# Side-chain swaps in a minibinder against a Spirurina VHS domain-containing protein

Target, a VHS domain-containing protein from Spirurina: MAKRFERQLDKATDSTLIDPNWDAIMECVDLIRGGEVPVKAAAVAIKKRYHNENPHVAHHALLVLEACMKNCGVKFHAEIATKDFMEDLKNLSLESTPDKVSSDLT

Starting binder: PSLFDILLRIFIPLAEAWLEALENGDAEDDEDFYDQADYFVDILVEVMRASSGHRGSHIRRELDELVEEMLRYIERNRRRRR

In silico complex, binder last:
Amino acid sequence: MAKRFERQLDKATDSTLIDPNWDAIMECVDLIRGGEVPVKAAAVAIKKRYHNENPHVAHHALLVLEACMKNCGVKFHAEIATKDFMEDLKNLSLESTPDKVSSDLT
Amino acid sequence: PSLFDILLRIFIPLAEAWLEALENGDAEDDEDFYDQADYFVDILVEVMRASSGHRGSHIRRELDELVEEMLRYIERNRRRRR
């Protein structure tokens, strides 16, 4: 398995980040594009992080996913477009809806 | 920025990938492909309904346009099968 991918993903999803670590994010993209990590393994690893209880980790993991969607091509799209993955994204979206947080403004 | 906002942004390139696959017609006789495309459209509609009280964002409008185009390809396939 690409230990390097996991290290860069950990850097990209670090809970202490104030701004996105674009160097780490794009290294994840490059490793996927270069075939250094299987697409399915990369998608699974990213999914674990956006399900993290810490919203900062989840936030950064979704930024990695977005970058991969934009840069990694058809093979990555095909993995995300599976029924199981699409259902997971749907459920996460519905759980994240602002109306469910009941955070009213003045 | 909320997790919901980022998720909406992710749905854009995913919908674009589906449109490209629909345009290519490589799976024109594949019922499972079109069933999955319909299922994805159902997901997008559900997510967009959840965003209706959110900001009136260009992201939601862009997704709505992508959904309309996906449905045109799906309906075109149904016409070919008649």
């Amino acid at each position: 398995m690409a230990k390097r991918f996991e290290r860069q993903l950990d850097k990209a999803t670090d809970s202490t980040l104030i701004d996105p670590n674009w160097d780490a994010i794009m290294e994840c993209v490059d490793l996927i594009r270069g075939g250094e990590v299987p697409v399915k393994a990369a998608a699974v690893a990213i999914k674990k992080r956006y399900h993290n209880e810490n919203p900062h980790v989840a936030h950064h993991a979704l930024l990695v996913l977005e970058a991969c969607m934009k840069n990694c091509g058809v093979k990555f799209h095909a993995e995300i477009a599976t029924k199981d993955f699409m259902e997971d994204l749907k459920n996460l979206s519905l759980e994240s809806t602002p109306d469910k947080v009941s955070s009213d403004l003045t | 920025p909320s997790l919901f906002d980022i998720l909406l942004r992710i749905f854009i390139p995913l919908a674009e990938a589906w449109l490209e696959a629909l345009e290519n017609g490589d799976a024109e006789d594949d019922e499972d492909f079109y069933d999955q495309a319909d299922y994805f459209v159902d997901i997008l509609v559900e997510v967009m309904r959840a965003s209706s009280g959110h900001r009136g964002s260009h992201i939601r409008r862009e997704l709505d346009e992508l959904v309309e185009e996906m449905l045109r390809y799906i309906e075109r396939n149904r016409r070919r099968r008649r």

All structures and effects on binding described here were predicted by computer, not measured.

## Trial 1: Leu3→Arg + Ile6→Thr

In the binder's first helix, Leu3 lay against the target's Ala58, His59 and Leu62, and Ile6 against its His59, Leu62 and Leu63. The variant scored level with the starting design in silico and was not kept. Arg3 held only Leu62, while Thr6 retained its neighbours and added a hydrogen bond to His59. A loss and a gain may have cancelled.

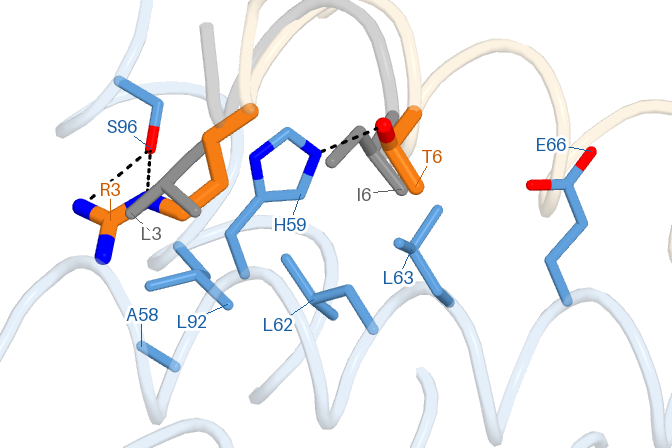
Leu3→Arg + Ile6→Thr near target His59 and Leu62, with old side chains gray, new ones orange and target residues blue. Dashes in these pictures mark polar contacts in a single prediction; the text follows the consensus of the predictions, so the two can differ.

## Trial 2: Ile6→Phe + Arg9→Glu

Ile6 touched target His59, Leu62 and Leu63, and Arg9, a turn further along, formed a salt bridge with target Glu66. The modelled interaction became much weaker. Phe6 kept the same partners, but Glu9 had no lasting contact. Placing a negative charge beside Glu66 was a plausible cause, although the bulkier ring may have contributed.

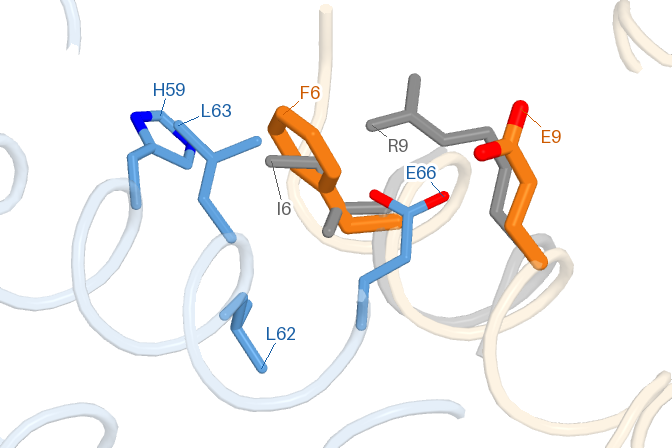
Ile6→Phe + Arg9→Glu with target His59, Leu62, Leu63 and Glu66.

## Trial 3: Phe4→Ile + Leu7→Ala + Phe40→Tyr

Phe4 covered target Ser93, Ser96 and Thr97, and Leu7 met target Leu62, Leu92 and Ser93. Phe40, in the binder's second helix, rested on target Met86. This combination underperformed badly in silico. Tyr40 still reached Met86, but Ile4 and Ala7 only grazed Ser93, and the Arg9 salt bridge disappeared. Shrinking two neighbouring hydrophobic side chains probably left the surface poorly filled.

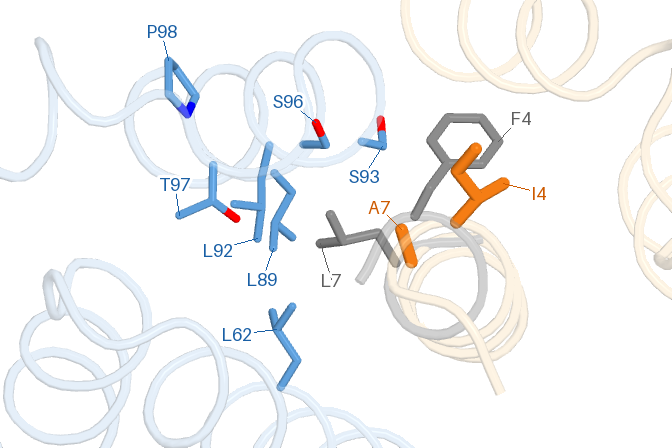
Phe4→Ile + Leu7→Ala with target Leu62, Leu92, Ser93 and Ser96.

## Trial 4: Pro13→Ala + Trp18→Leu

Further down the first helix, Pro13 touched target Met69, and Trp18 spanned target Ala81 and Met86. The modelled interaction was essentially unchanged, and the starting design stayed. Ala13 kept Met69, whereas Leu18 scarcely reached Ala81. New contacts may have compensated: the binder's Gln36 hydrogen-bonded to the Ala81 backbone, and its Glu46 paired with target Lys90.

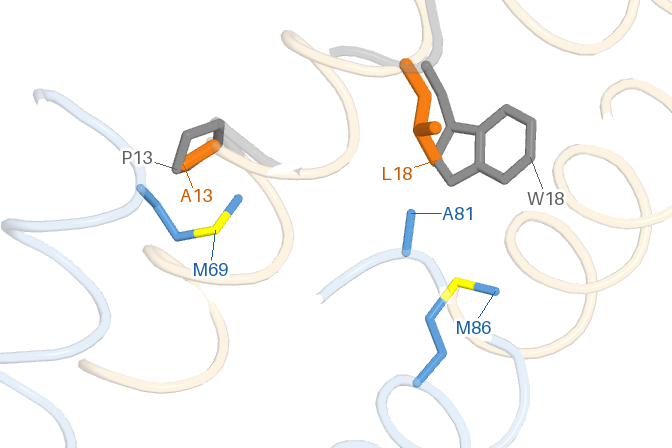
Pro13→Ala + Trp18→Leu with target Met69, Ala81 and Met86.

## Trial 5: Leu7→Trp + Leu14→Ile + Ile43→Leu

Leu7 sat against target Leu62, Leu92 and Ser93, Leu14 against Met69, Ile80 and Ala81, and Ile43 against Met86 and Lys90. The variant scored far below the starting design in silico. Trp7 reached additional target residues, Tyr50 and Leu89, and hydrogen-bonded to Ser96, but the binder's Leu3, Ile6 and Val47 each lost a contact. Ile14 traded Ile80 and Ala81 for Met86, while Leu43 kept both partners. The large indole may have displaced its neighbours.

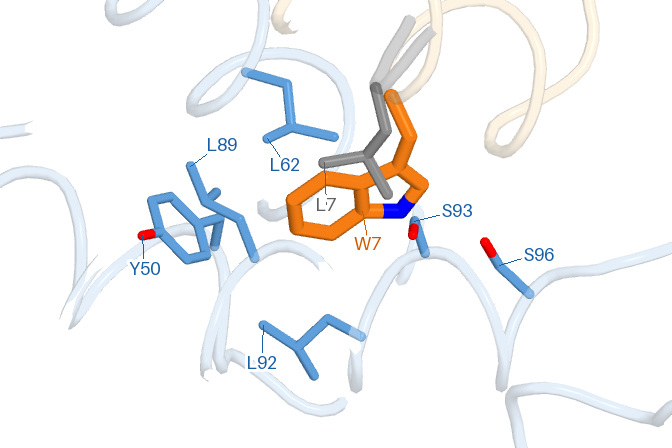
Leu7→Trp with target Tyr50, Leu62, Leu89 and Ser96.

## Trial 6: Leu3→Tyr + Leu14→Ile + Glu46→Asp

Leu3 contacted target Ala58, His59 and Leu62, Leu14 contacted Met69, Ile80 and Ala81, and Glu46 leaned on Leu94. Together the swaps weakened the modelled interaction. Tyr3 exchanged His59 for Ser96, Ile14 exchanged Ala81 for Met86, and the shorter Asp46 left Leu94 for a salt bridge with target Lys90. That charge pair apparently did not make up for the altered packing.

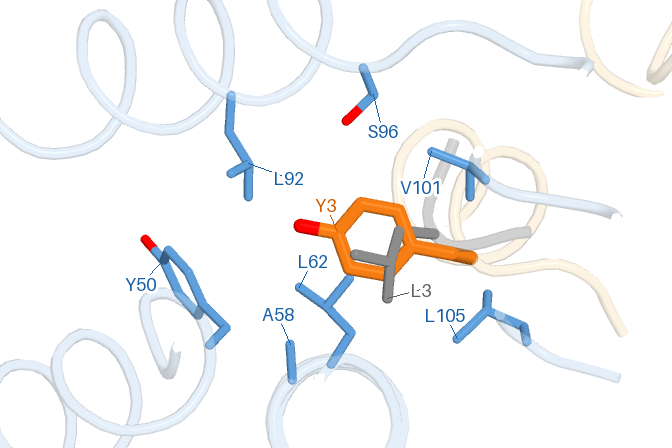
Leu3→Tyr with target Ala58, Leu62 and Ser96.

## Trial 7: Leu3→Ile + Ile43→Phe + Ala50→Ile

Leu3 met target Ala58, His59 and Leu62. In the second helix, Ile43 bridged target Met86 and Lys90, and Ala50 skimmed Leu94, Thr97 and Asp99. The variant underperformed in silico. Ile3 touched Leu62 and Ser96, Phe43 lost Met86, and Ile50 settled on Leu94 and Thr97. The binder's Tyr39, Glu46 and Val47 all lost packing, suggesting that added bulk disturbed the seating of the second helix.

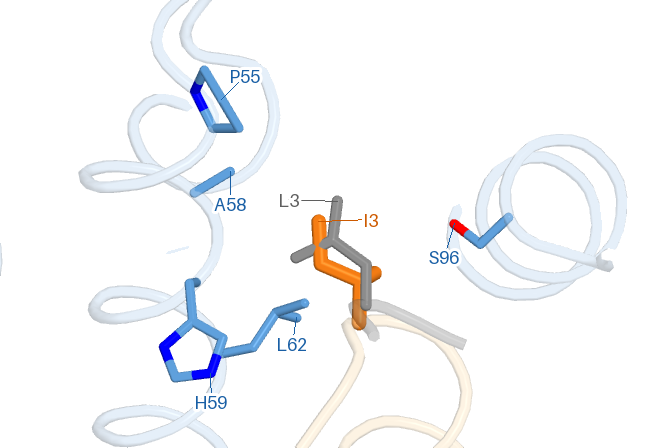
Leu3→Ile with target Ala58, His59, Leu62 and Ser96.

## Trial 8: Pro1→Ser

Pro1, at the binder's amino terminus, rested on target His59. The serine variant outperformed the starting design in silico and became the best design so far. Ser1 made only glancing contact with target Ser96, Pro98 and Val101, which does not readily explain the gain. Removing proline's ring may have let the terminus settle more comfortably.

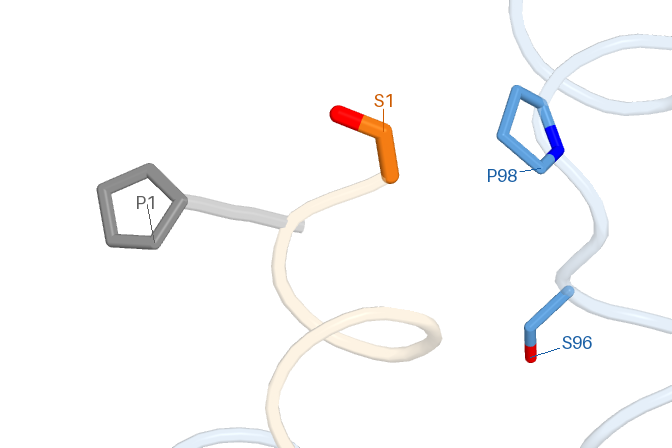
Pro1→Ser near target Ser96 and Pro98, with the old binder laid onto the new pose.

## Trial 9: Asn24→Ser + Gln36→Met

Asn24, in the first helix, had no lasting target contact, and Gln36, in the second, only brushed target Met86. The modelled interaction grew stronger, and both swaps were carried forward. Ser24 remained off the interface, while Met36 lay against target Lys83. Methionine can cover the hydrocarbon portion of a lysine, a plausible benefit, although neither swap was tested alone.

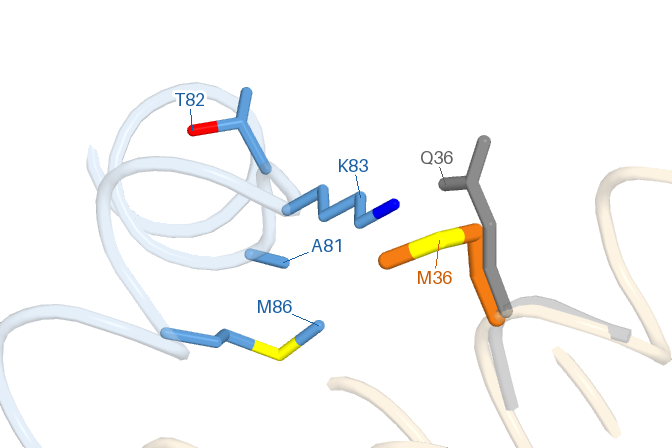
Gln36→Met with target Lys83 and Met86.

## Trial 10: Tyr39→Asn

Tyr39, in the second helix, lay against target Glu87 and hydrogen-bonded to it. Asparagine scored below the best design so far in silico. Asn39 merely skimmed target Lys83 and Met86, and the binder's Leu14 and Trp18 lost packing contacts. Asparagine can also donate hydrogen bonds, but it was probably too short to reach Glu87.

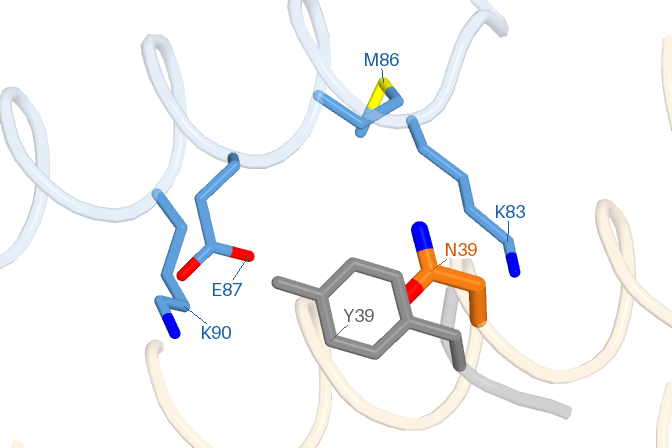
Tyr39→Asn with target Lys83, Met86 and Glu87.

## Trial 11: Leu63→Ala

The binder's own Leu63, in its third helix, made no lasting contact with the target. With alanine there, the modelled interaction became far weaker. Ala63 was also off the interface, yet the binder's Leu3, Phe4 and Trp18 each lost a contact. The effect was presumably indirect: this leucine may support the helical bundle that positions the binding residues.

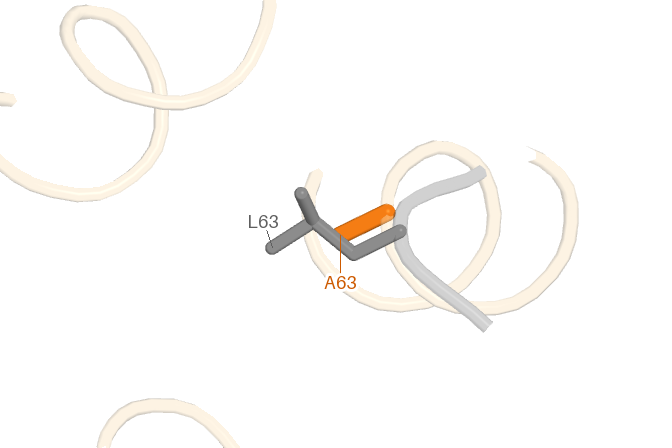
The binder's Leu63→Ala swap, with no target residue close enough to be drawn.

## Trial 12: Ile6→Ser + Ile10→Lys

Ile6 touched target His59, Leu62 and Leu63, and Ile10 touched target Leu65 and Glu66. The pair fell far below the best design so far in silico. The prediction gave no reliable placement of the binder, so new contacts could not be assigned. Lysine might have seemed a match for Glu66, but losing two adjacent hydrophobic side chains probably left the target's leucines poorly covered.

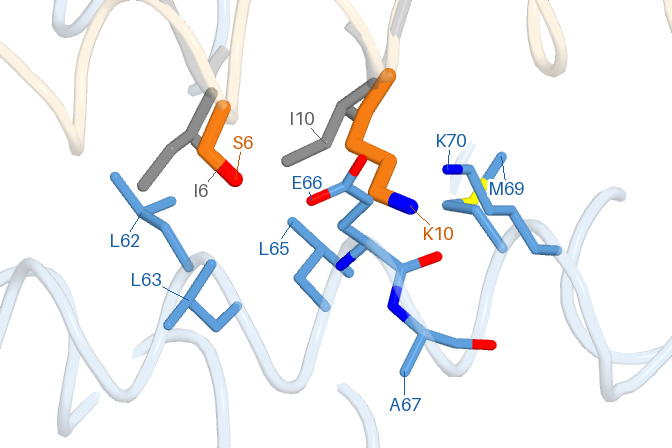
Ile6→Ser + Ile10→Lys laid onto the earlier design's pose, near target Leu62, Leu65 and Glu66.

## Trial 13: Phe4→Leu + Leu7→Ile + Val47→Thr

Phe4 spread across target Ser93, Ser96, Thr97 and Pro98, Leu7 met Leu62, Leu92 and Ser93, and Val47 also touched Ser93. These conservative swaps underperformed in silico. Ile7 kept its partners and added target Leu89, but Leu4 and Thr47 made only faint contact. Thinner packing around Ser93 was the likeliest cause.

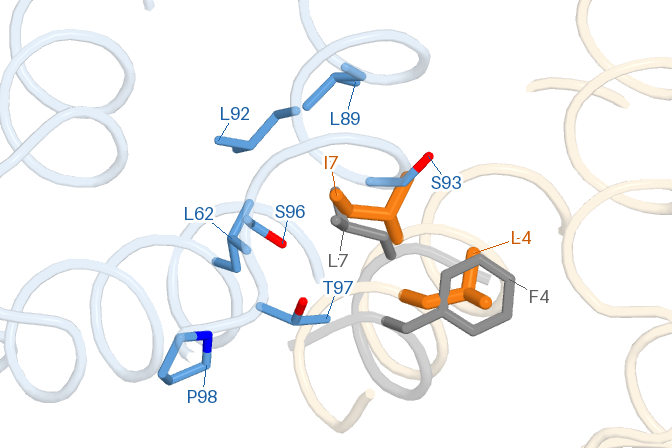
Phe4→Leu + Leu7→Ile with target Leu62, Leu89, Ser93 and Ser96.

## Trial 14: Leu3→Ile + Leu14→Asn

Leu3 lay on target Ala58, His59 and Leu62, and Leu14 on target Met69, Ile80 and Ala81. The modelled interaction weakened. Ile3 preserved its contacts, whereas Asn14 kept only Met69. Suspicion therefore fell on the polar amide in a hydrophobic patch.

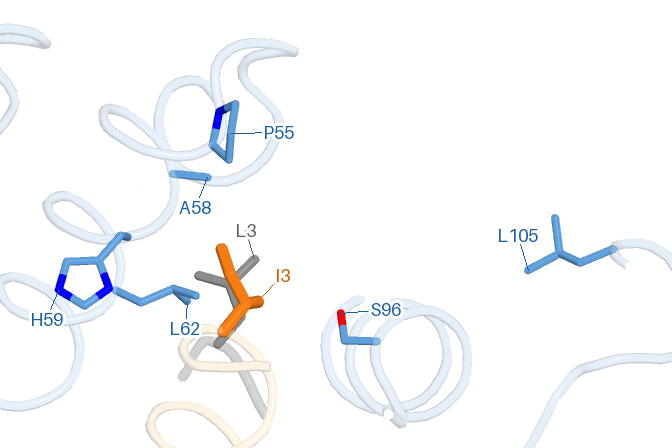
Leu3→Ile with target Ala58, His59 and Leu62.

## Trial 15: Leu14→Gln

Here Leu14, with its contacts to target Met69, Ile80 and Ala81, was replaced on its own. The variant scored below the best design so far in silico. Like asparagine, glutamine retained only Met69. Since the isoleucine variants had also lost Ala81, the patch appeared to suit leucine's shape as well as its hydrophobicity.

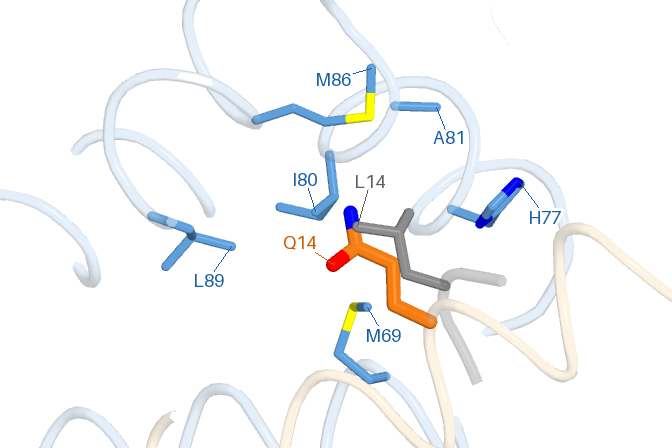
Leu14→Gln with target Met69, Ile80 and Ala81.

## Trial 16: Leu3→Pro + Arg9→Met + Phe40→Met

Leu3 touched target Ala58, His59 and Leu62, Arg9 paired with Glu66, and Phe40 rested on Met86. The combination underperformed in silico. Met40 kept Met86 and added target Lys83, but Pro3 and Met9 hardly reached the target. Reduced packing at position 3 and the missing salt bridge could each have contributed.

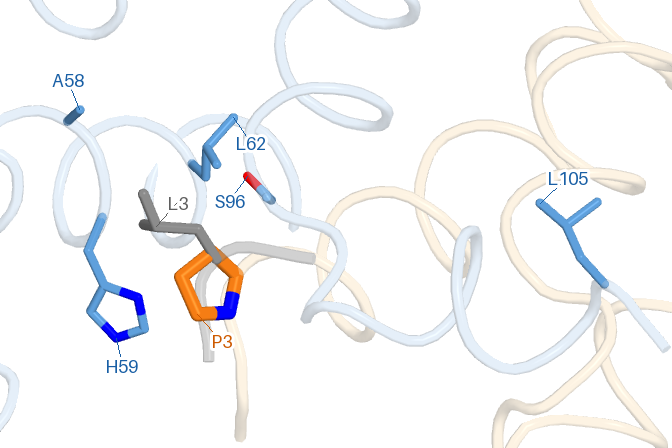
Leu3→Pro with target His59, Leu62 and Ser96.

## Trial 17: Phe4→Leu + Leu7→Phe + Glu46→Asp

Phe4 covered target Ser93 and Ser96 through Pro98, Leu7 met Leu62, Leu92 and Ser93, and Glu46 touched Leu94. The modelled interaction weakened sharply. The binder shifted on the target, with Phe7 leaving Leu62 and Leu92 for Leu89 and Lys90. Leu4 only grazed Ser93, and Asp46 again paired with Lys90. As with tryptophan, an aromatic ring at position 7 may have been too bulky for the original fit.

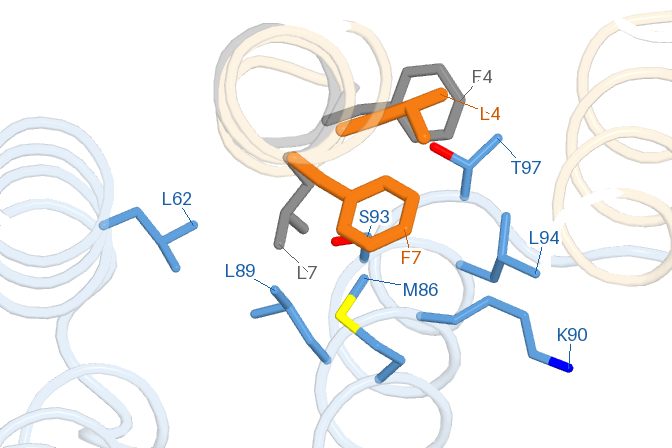
Phe4→Leu + Leu7→Phe with target Leu62, Leu89, Lys90 and Ser93.

## Trial 18: Ile6→Thr + Ile10→Thr + Leu19→Ile

Ile6 contacted target His59, Leu62 and Leu63, and Ile10 contacted Leu65 and Glu66. Leu19, also in the first helix, was off the interface. In silico, the variant scored below the best design so far. Both threonines kept their partners, Thr6 hydrogen-bonded to His59, and Ile19 stayed clear of the target. The binder's Leu14 and Tyr39 each lost a packing contact, but the cause was not obvious. A hydroxyl at position 10 may have suited Leu65 poorly.

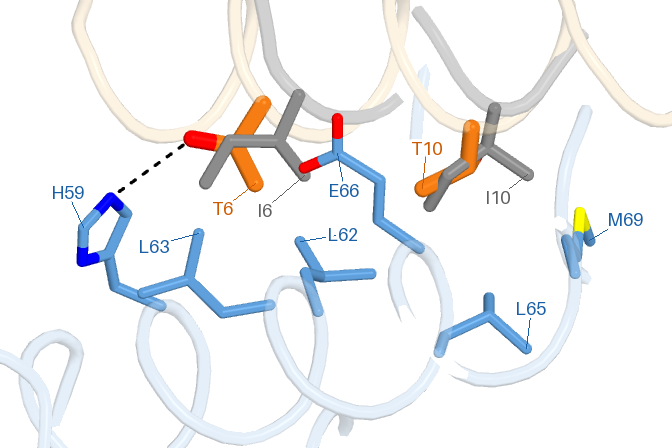
Ile6→Thr + Ile10→Thr with target His59, Leu62, Leu65 and Glu66.

## Trial 19: Leu3→Ile + Ile6→Thr + Asp38→Glu

Leu3 and Ile6 shared target His59 and Leu62, with Leu3 also on Ala58 and Ile6 on Leu63. Asp38, in the second helix, had no lasting target contact. This variant outperformed the best design so far in silico and replaced it. Ile3 touched His59, Leu62 and Ser96, while Glu38 stayed off the interface. Thr6 kept His59 and Leu62, and both it and the binder's Ser2 backbone hydrogen-bonded to His59.

These bonds may have helped. However, Ile3 and Thr6 had each appeared in variants that did not improve, so no single swap could be credited.

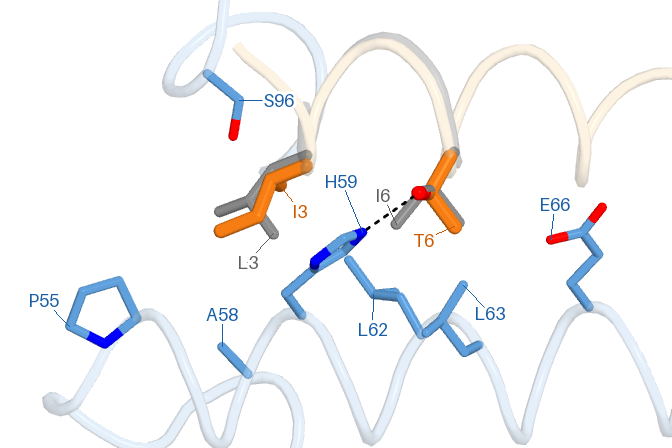
Leu3→Ile + Ile6→Thr with target His59, Leu62 and Ser96.

## The final design

The overall best came from trial 19 and scored far above the starting design in silico, with a confidently predicted interface. It carried Pro1→Ser + Leu3→Ile + Ile6→Thr + Asn24→Ser + Gln36→Met + Asp38→Glu. In this model, Ser1 also hydrogen-bonded to the backbone of target Ser96.

Final binder: SSIFDTLLRIFIPLAEAWLEALESGDAEDDEDFYDMAEYFVDILVEVMRASSGHRGSHIRRELDELVEEMLRYIERNRRRRR

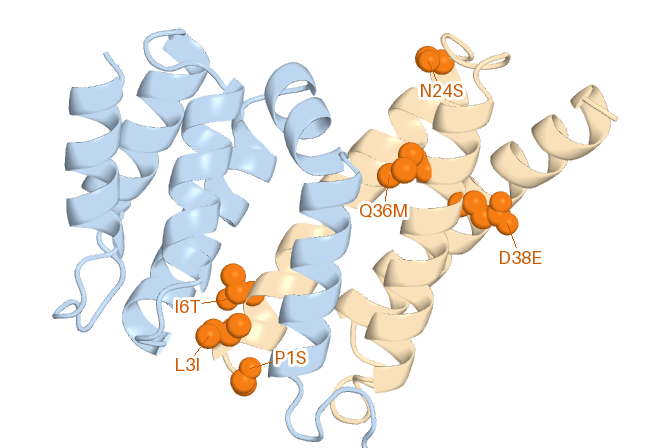
The final complex, with the target pale blue, the binder pale orange and side chains that differ from the start as orange spheres.

## What this target wants from a binder

The predictions favored a closely fitted hydrophobic stripe along the binder's first helix. It comprised Ile3 on target Leu62, Phe4 across Ser93, Ser96 and Thr97, Leu7 against Leu62 and Leu92, Ile10 on Leu65, and Leu14 on Met69, Ile80 and Ala81. In the second helix, Phe40 and Ile43 covered target Met86, Val47 met Ser93, and Met36 lay on Lys83.

Polar groups were favored where they had a partner: Arg9 with target Glu66, Tyr39 with Glu87, and Thr6 with His59 in the final combination. Serine was preferred to proline at the amino terminus, and binder positions 13 and 18 tolerated a joint change.

Single swaps argued most directly against a polar amide at binder position 14, a short side chain at 39, and trimming the binder's own Leu63. Combined swaps also cautioned against shrinking Phe4, placing alanine or an aromatic ring at 7, removing the positive charge at 9, and making position 10 polar. Extra contacts or a new salt bridge did not reliably strengthen the modelled interaction when existing packing was lost.